Q: The target is a putative secreted protein from Bilateria: MLPVMYAICLDLRLLATRCEAGAPGPLLEKAAECLMGCFRVCAADNRSADKDTKRLGMLLLVNQLFKVYFRINKLHLCKPLIRAIESSSFRDHFPLAQQITYKYFSFIYKIIN

The starting design is an 89-residue minibinder: NSKKNKKKLKKIRSMMLDVSEEMIEEIEEEIEDLKGDDEDKEEKEKKKKKLNDLKKRRDKMKKRVKKSDDLQDQFDIAFEFFDALELVV

Folding the sequences together gives this model.
Amino acid sequence: MLPVMYAICLDLRLLATRCEAGAPGPLLEKAAECLMGCFRVCAADNRSADKDTKRLGMLLLVNQLFKVYFRINKLHLCKPLIRAIESSSFRDHFPLAQQITYKYFSFIYKIIN
Amino acid sequence: NSKKNKKKLKKIRSMMLDVSEEMIEEIEEEIEDLKGDDEDKEEKEKKKKKLNDLKKRRDKMKKRVKKSDDLQDQFDIAFEFFDALELVV
Repeated sequence: MLPVMYAICLDLRLLATRCEAGAPGPLLEKAAECLMGCFRVCAADNRSADKDTKRLGMLLLVNQLFKVYFRINKLHLCKPLIRAIESSSFRDHFPLAQQITYKYFSFIYKIIN
Repeated sequence: NSKKNKKKLKKIRSMMLDVSEEMIEEIEEEIEDLKGDDEDKEEKEKKKKKLNDLKKRRDKMKKRVKKSDDLQDQFDIAFEFFDALELVV
């Protein structure tokens, strides 16, 4: 489930970015809506087993959403995402590459806001 | 305020450089953790190729980031690196 979701979400964001490279528009906003929908499904999973839980998909989606929100200049929408990750008991269970990427985006958010 | 923006840009530049090095170190550790039997050797060589490509992208990114005095340009350079990482890794 998660690998297929990752591929679809990544392809969606990259395609929208390529189509709207000159100016953000409706495709990037639609991509954000789809990514947020996936994020909510992952975050709503109540299972505590870290290997089977959809919550492990949360950080990848947050990083994808950062990239979209930064491009469409809707940084205020990043705050709930940061809050969700910072309050998560799974923070140390996310893949380290995702944690490093998040470190960059969350730092930038704090500097700008 | 030009002074405040200059300080922010310097911090953003430094953070990009730091996380890019941390990412490469993580991938190097993953490669060292592979044992070395025939199946692991094929995966190890694949990861080494990806790592070498990422190092070239890191070096190119470092030069561009150090030359840029524009905040949006800093974001564009950083996103390019992270997008390439997501496609390769």

Where do they meet?

A: Binder helices 1 and 3 lie against a helical site. Helix 1 follows a largely hydrophobic strip from target L96 to I111. Helix 3 sets phenylalanines against target F70, Y104 and F105, and pairs acidic residues with target R13 and K67. All structures and binding effects here are computed, and none has been tested experimentally.

Q: With the starting design as the reference, what does the binder change K11I do?

A: The predicted effect is neutral. Lysine rests on target I111, whereas isoleucine meets target F107, apparently an even trade. The change is not kept.

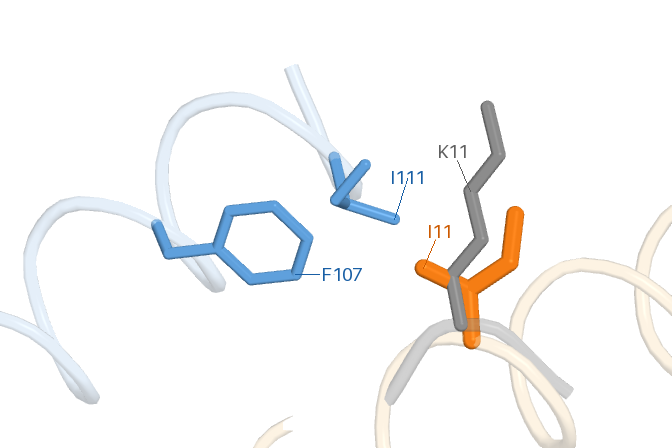
K11I near target F107 and I111, with the old side chain gray, the new one orange and target residues blue. Dashes in these pictures mark polar contacts in a single prediction; the text counts only contacts that most of the models share.

Q: What about I12V with F82Q?

A: The predicted effect is strongly negative. In the reference, binder I12 touches target I108, and binder F82 lies against target T101 and Y104. The variant cannot be placed reliably, so its contacts are unknown. Lost hydrophobic surface is a plausible cause, though neither change can be singled out.

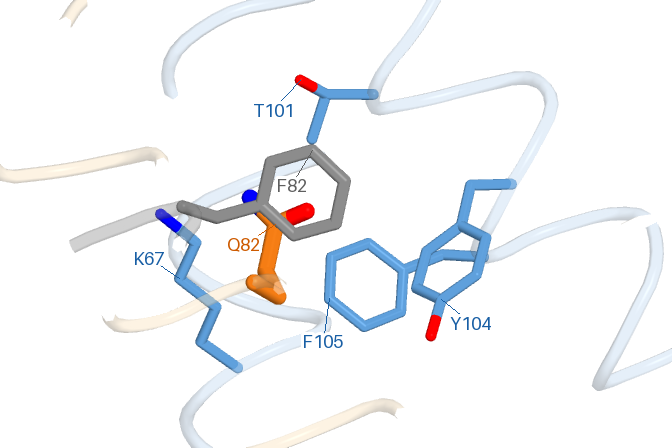
F82Q with target T101, Y104 and F105.

Q: And I12V paired with F75T?

A: This variant is expected to be a weaker binder. Valine still reaches target I108, but where F75 spans target F70, I108 and I112, threonine retains only F70. Binder L71 picks up target I112, seemingly too little to replace the ring.

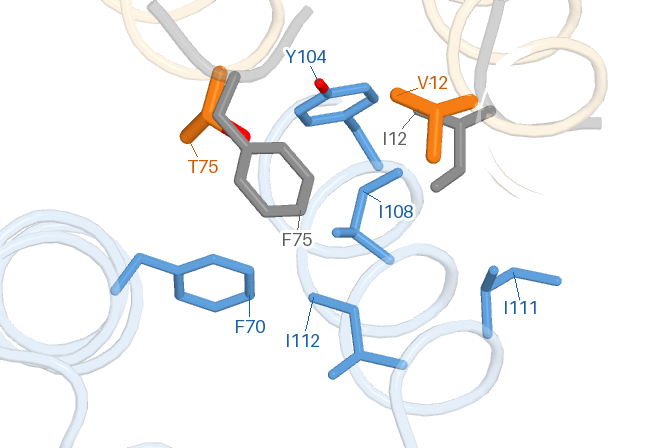
F75T and I12V with target F70, I108 and I112.

Q: How does E86Y fare?

A: Predicted binding is about the same. Glutamate forms salt bridges with target R13 and K67 and a hydrogen bond with Q64; tyrosine instead lies against target Y6, L10 and L60. New packing may offset the lost polar contacts. The reference keeps E86.

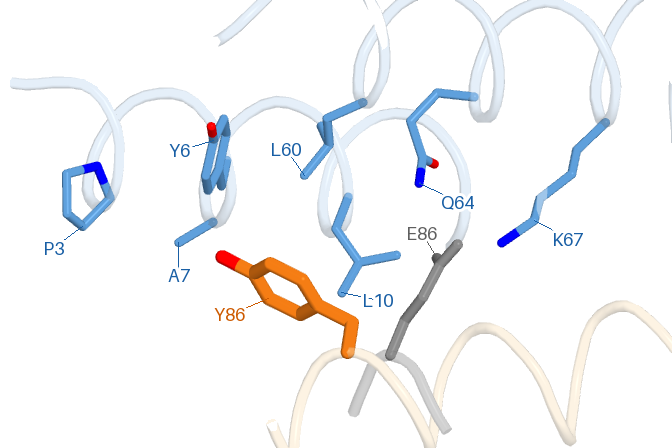
E86Y among target Y6, L10, L60, Q64 and K67.

Q: What happens with M15Y and A78T?

A: Their predicted effect is negative. Tyrosine keeps methionine's contacts with target K103, Y104 and F107, while threonine hydrogen-bonds to Y104 where alanine simply packs. Binder E22 also loses target I100. Extra bulk around target Y104 may be unwelcome, from either change.

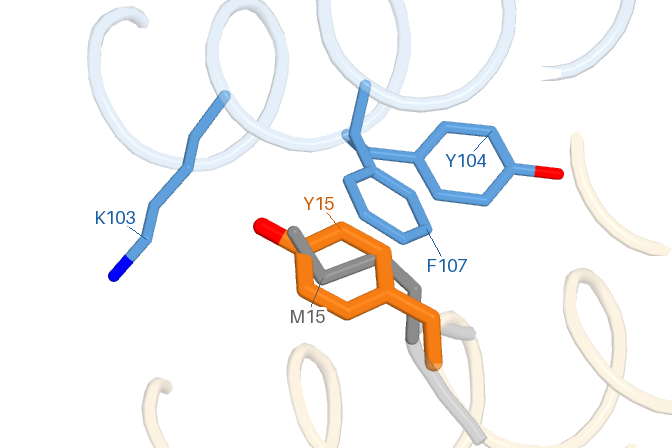
M15Y beside target K103, Y104 and F107.

Q: What does M23I do?

A: It makes little predicted difference. Methionine touches target A97 and I100, and isoleucine only I100, suggesting that this A97 contact is dispensable.

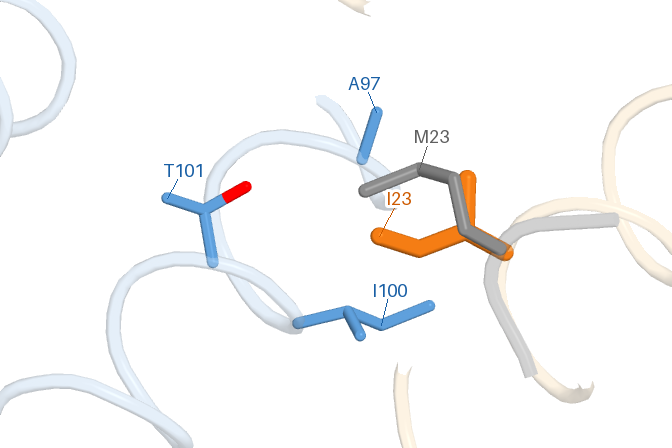
M23I near target A97 and I100.

Q: And F82W?

A: A weaker binder is expected. Both rings contact target T101 and Y104, so the contacts do not explain the loss. The larger indole may fit less comfortably.

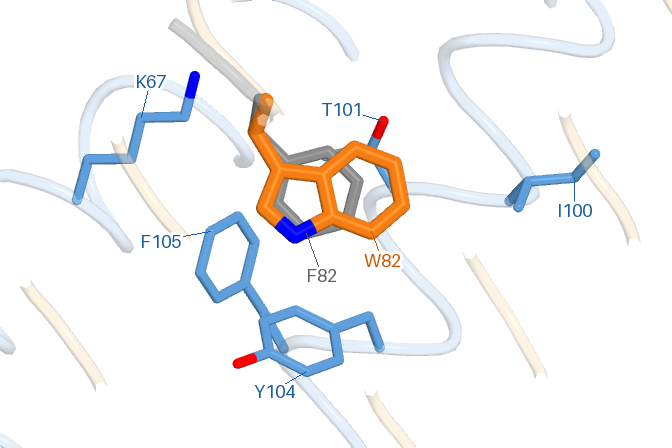
F82W with target T101, Y104 and F105.

Q: What about V19I together with D83Q?

A: The predicted effect is strongly negative, and no dependable bound arrangement emerges. In the reference, binder V19 sits on target I100 and Y104, and binder D83 forms salt bridges with target R13 and K67. Removing the charge, enlarging the valine, or both could be responsible.

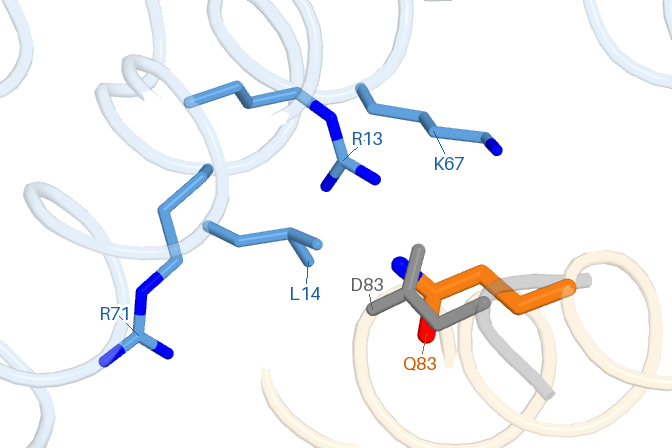
D83Q near target R13, K67 and R71.

Q: How do E26K and V88I fare together?

A: The predicted effect is positive, and this variant becomes the reference. Binder position 26 touches target L96 before and after, while position 88 has no consistent target contact either way. Binder M23 gains target L96, and binder F79 loses target F70. These shifts offer no clear explanation, and the credit belongs to the pair.

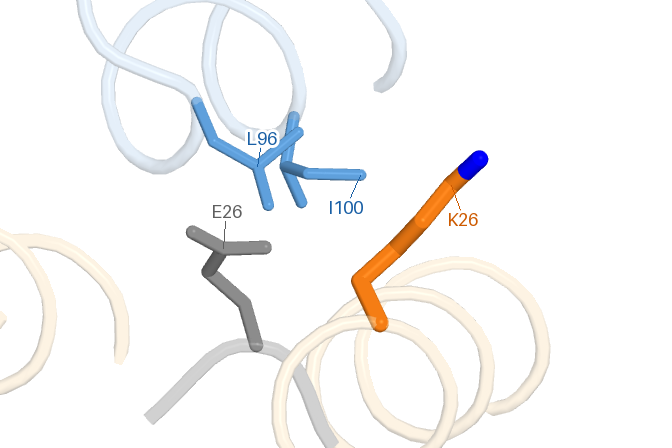
E26K beside target L96 and I100.

Q: What does K26L do to that reference?

A: It is expected to give a weaker binder. Leucine keeps target L96 and adds I100, and some contacts appear elsewhere, but binder V19, M23 and L85 lose target K103, L96 and A97, respectively. Lysine may better suit this end of the interface, where its chain can pack while its charge stays in water.

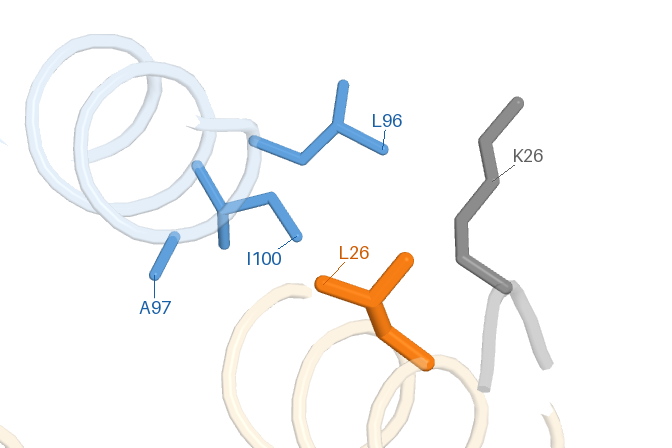
K26L with target L96, A97 and I100.

Q: And F79W?

A: Here the predicted effect is negative. Tryptophan keeps phenylalanine's contacts with target K67 and F105 and adds F70 and R71. Touching more residues need not mean fitting better, and its bulk may hinder the surrounding interface.

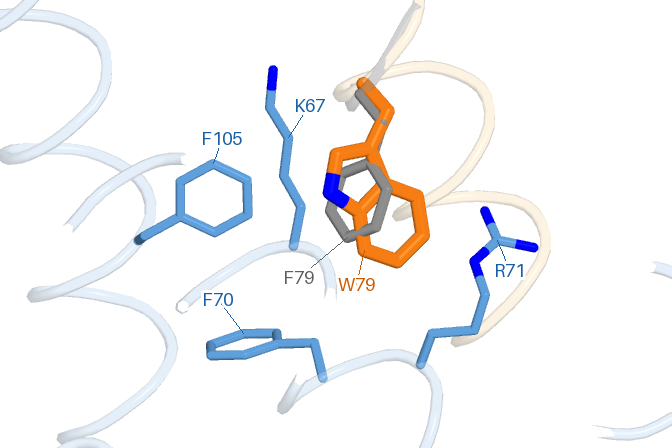
F79W among target K67, F70, R71 and F105.

Q: What comes of K8I with M23A?

A: The pair is expected to make a weaker binder. Binder position 8 still touches target I111, but alanine at 23 keeps only target I100, losing L96. Binder E22 also loses target I100. Thinner packing there is a possible cause, though K8I may contribute.

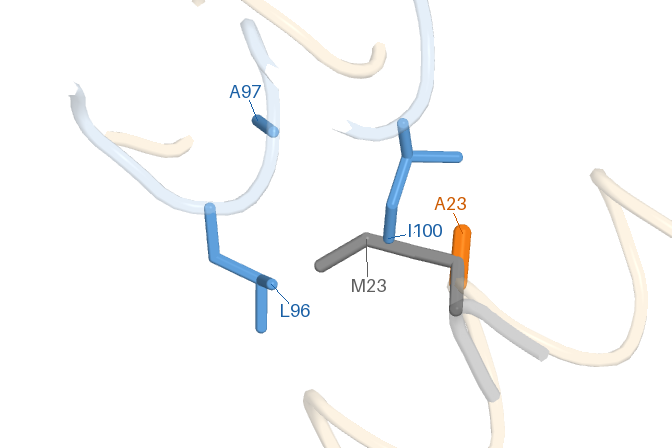
M23A near target L96, A97 and I100.

Q: What about F79I?

A: The predicted effect is strongly positive, and F79I joins E26K and V88I in the reference. Isoleucine retains target K67 and F105 and adds R71. Binder Q72 gains a hydrogen bond to the backbone of target F70, and binder D83 now packs against target K67. Since tryptophan also reaches target R71, the likelier explanation is shape: a compact, branched side chain may let helix 3 settle better.

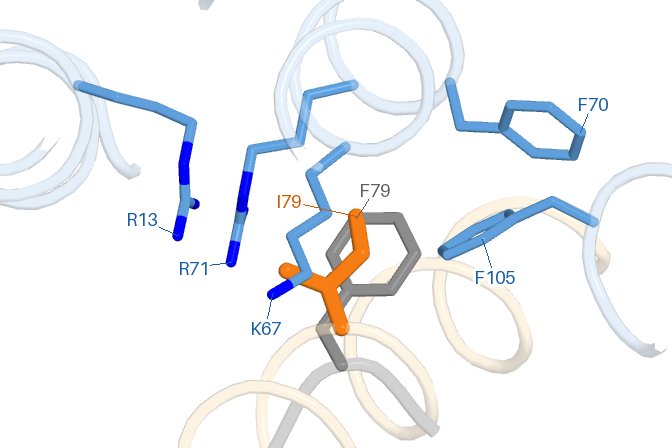
F79I among target K67, F70, R71 and F105.

Q: How does I12Q with M23L compare?

A: It is expected to be a weaker binder. Glutamine keeps target I108 and adds packing and a hydrogen bond with Y104, while binder K8 loses target I111. Leucine holds target L96 and I100 but gives up A97. Partly burying a polar amide may cost more than its hydrogen bond returns, though this variant cannot separate the changes.

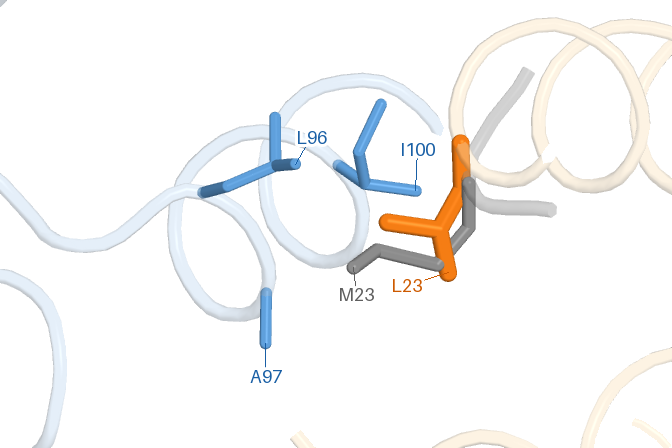
M23L with target L96, A97 and I100.

Q: And M15K?

A: The predicted effect is neutral, so methionine stays. Lysine loses target Y104 but keeps K103 and F107, perhaps because its long carbon chain partly mimics methionine.

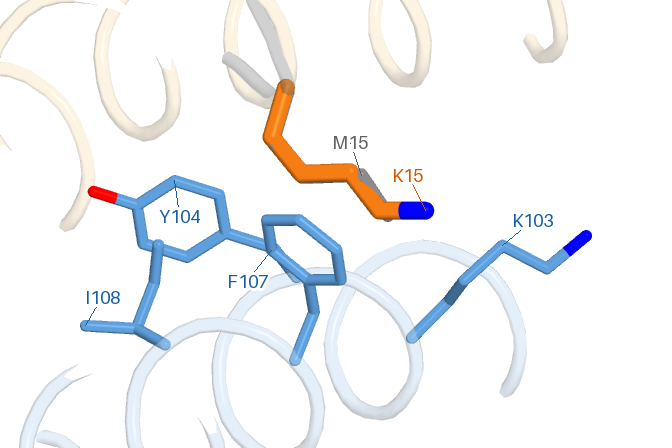
M15K beside target K103, Y104 and F107.

Q: What happens with M23F and D83A?

A: Together they have a negative predicted effect. Phenylalanine preserves methionine's contacts with target L96, A97 and I100. Alanine only grazes target R13 and K67, losing both salt bridges, and binder D76 loses its bridge to target R71. That points toward the missing charge, without clearing M23F.

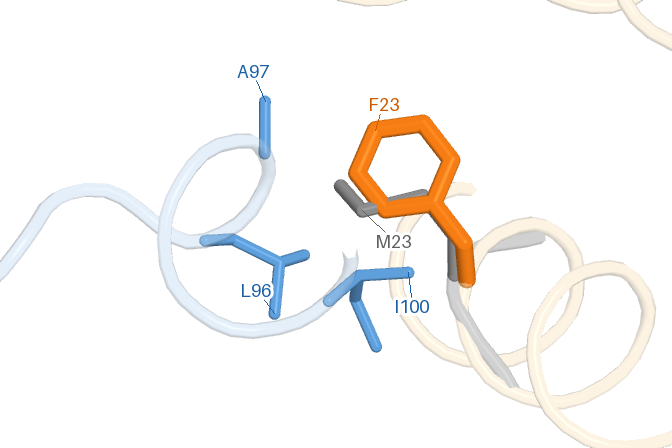
M23F near target L96, A97 and I100.

Q: What about M23L with K60L?

A: Expected binding is essentially unchanged, and neither is kept. Leucine at 23 again gives up target A97, while binder position 60, on helix 2, makes no lasting target contact. This suggests that I12Q is the costly change in the earlier pairing with M23L.

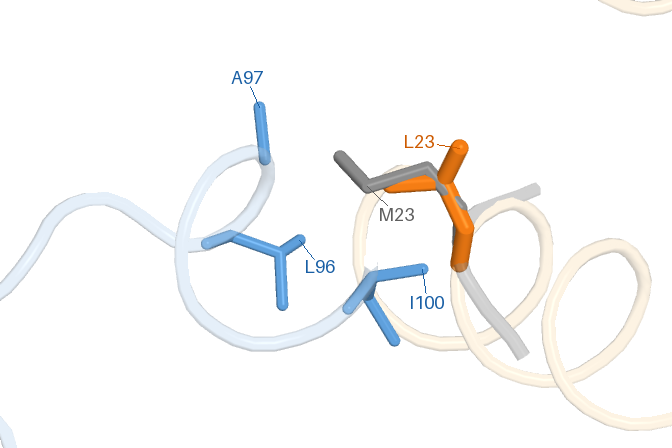
M23L beside target L96, A97 and I100.

Q: What does D40S do?

A: Its predicted effect is neutral. Neither side chain at this helix 2 position steadily engages the target, and the reference stands.

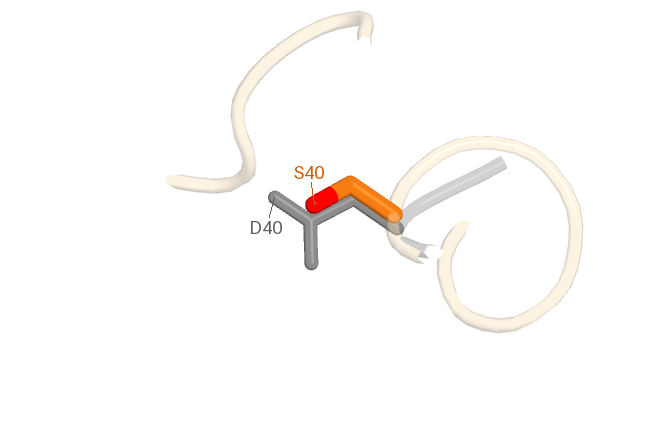
D40S, with no target residue near enough to draw.

Q: And L87A?

A: The variant is expected to bind about as well as the reference and is not kept. Although on binder helix 3, neither leucine nor alanine here has a persistent target contact.

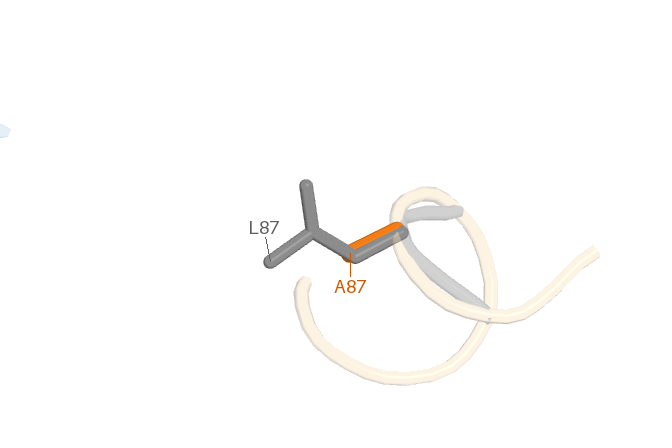
L87A, with no target residue close enough to show.

Q: Which design comes out best overall?

A: The one carrying E26K, F79I and V88I, which has a confidently modeled interface and is expected to be a much stronger binder than the start: NSKKNKKKLKKIRSMMLDVSEEMIEKIEEEIEDLKGDDEDKEEKEKKKKKLNDLKKRRDKMKKRVKKSDDLQDQFDIAIEFFDALELIV

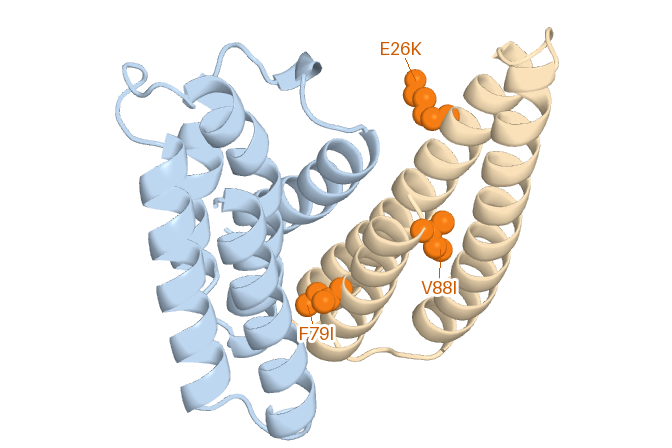
The final complex, with the target pale blue, the binder pale orange and the side chains from E26K, F79I and V88I as orange spheres.

Q: So what does this target want from a binder?

A: The predictions favor closely fitted hydrophobic packing bordered by charges. On binder helix 1, I12, M15, M16, V19 and M23 cover the target strip around I100, Y104 and I108. Binder position 12 seems best kept nonpolar, 15 tolerates lysine, 23 accepts isoleucine or leucine, and 26 prefers lysine to leucine.

On helix 3, they favor isoleucine at 79, with phenylalanines retained at 75 and 82 and aspartate at 83 facing target R13 and K67, though the evidence for 12, 75 and 83 comes from paired changes. Binder position 86 accepts glutamate or tyrosine. The predictions argue against tryptophan at 79 or 82 and, more tentatively, against neutralizing D83 or putting polar side chains at 12, 75 or 82.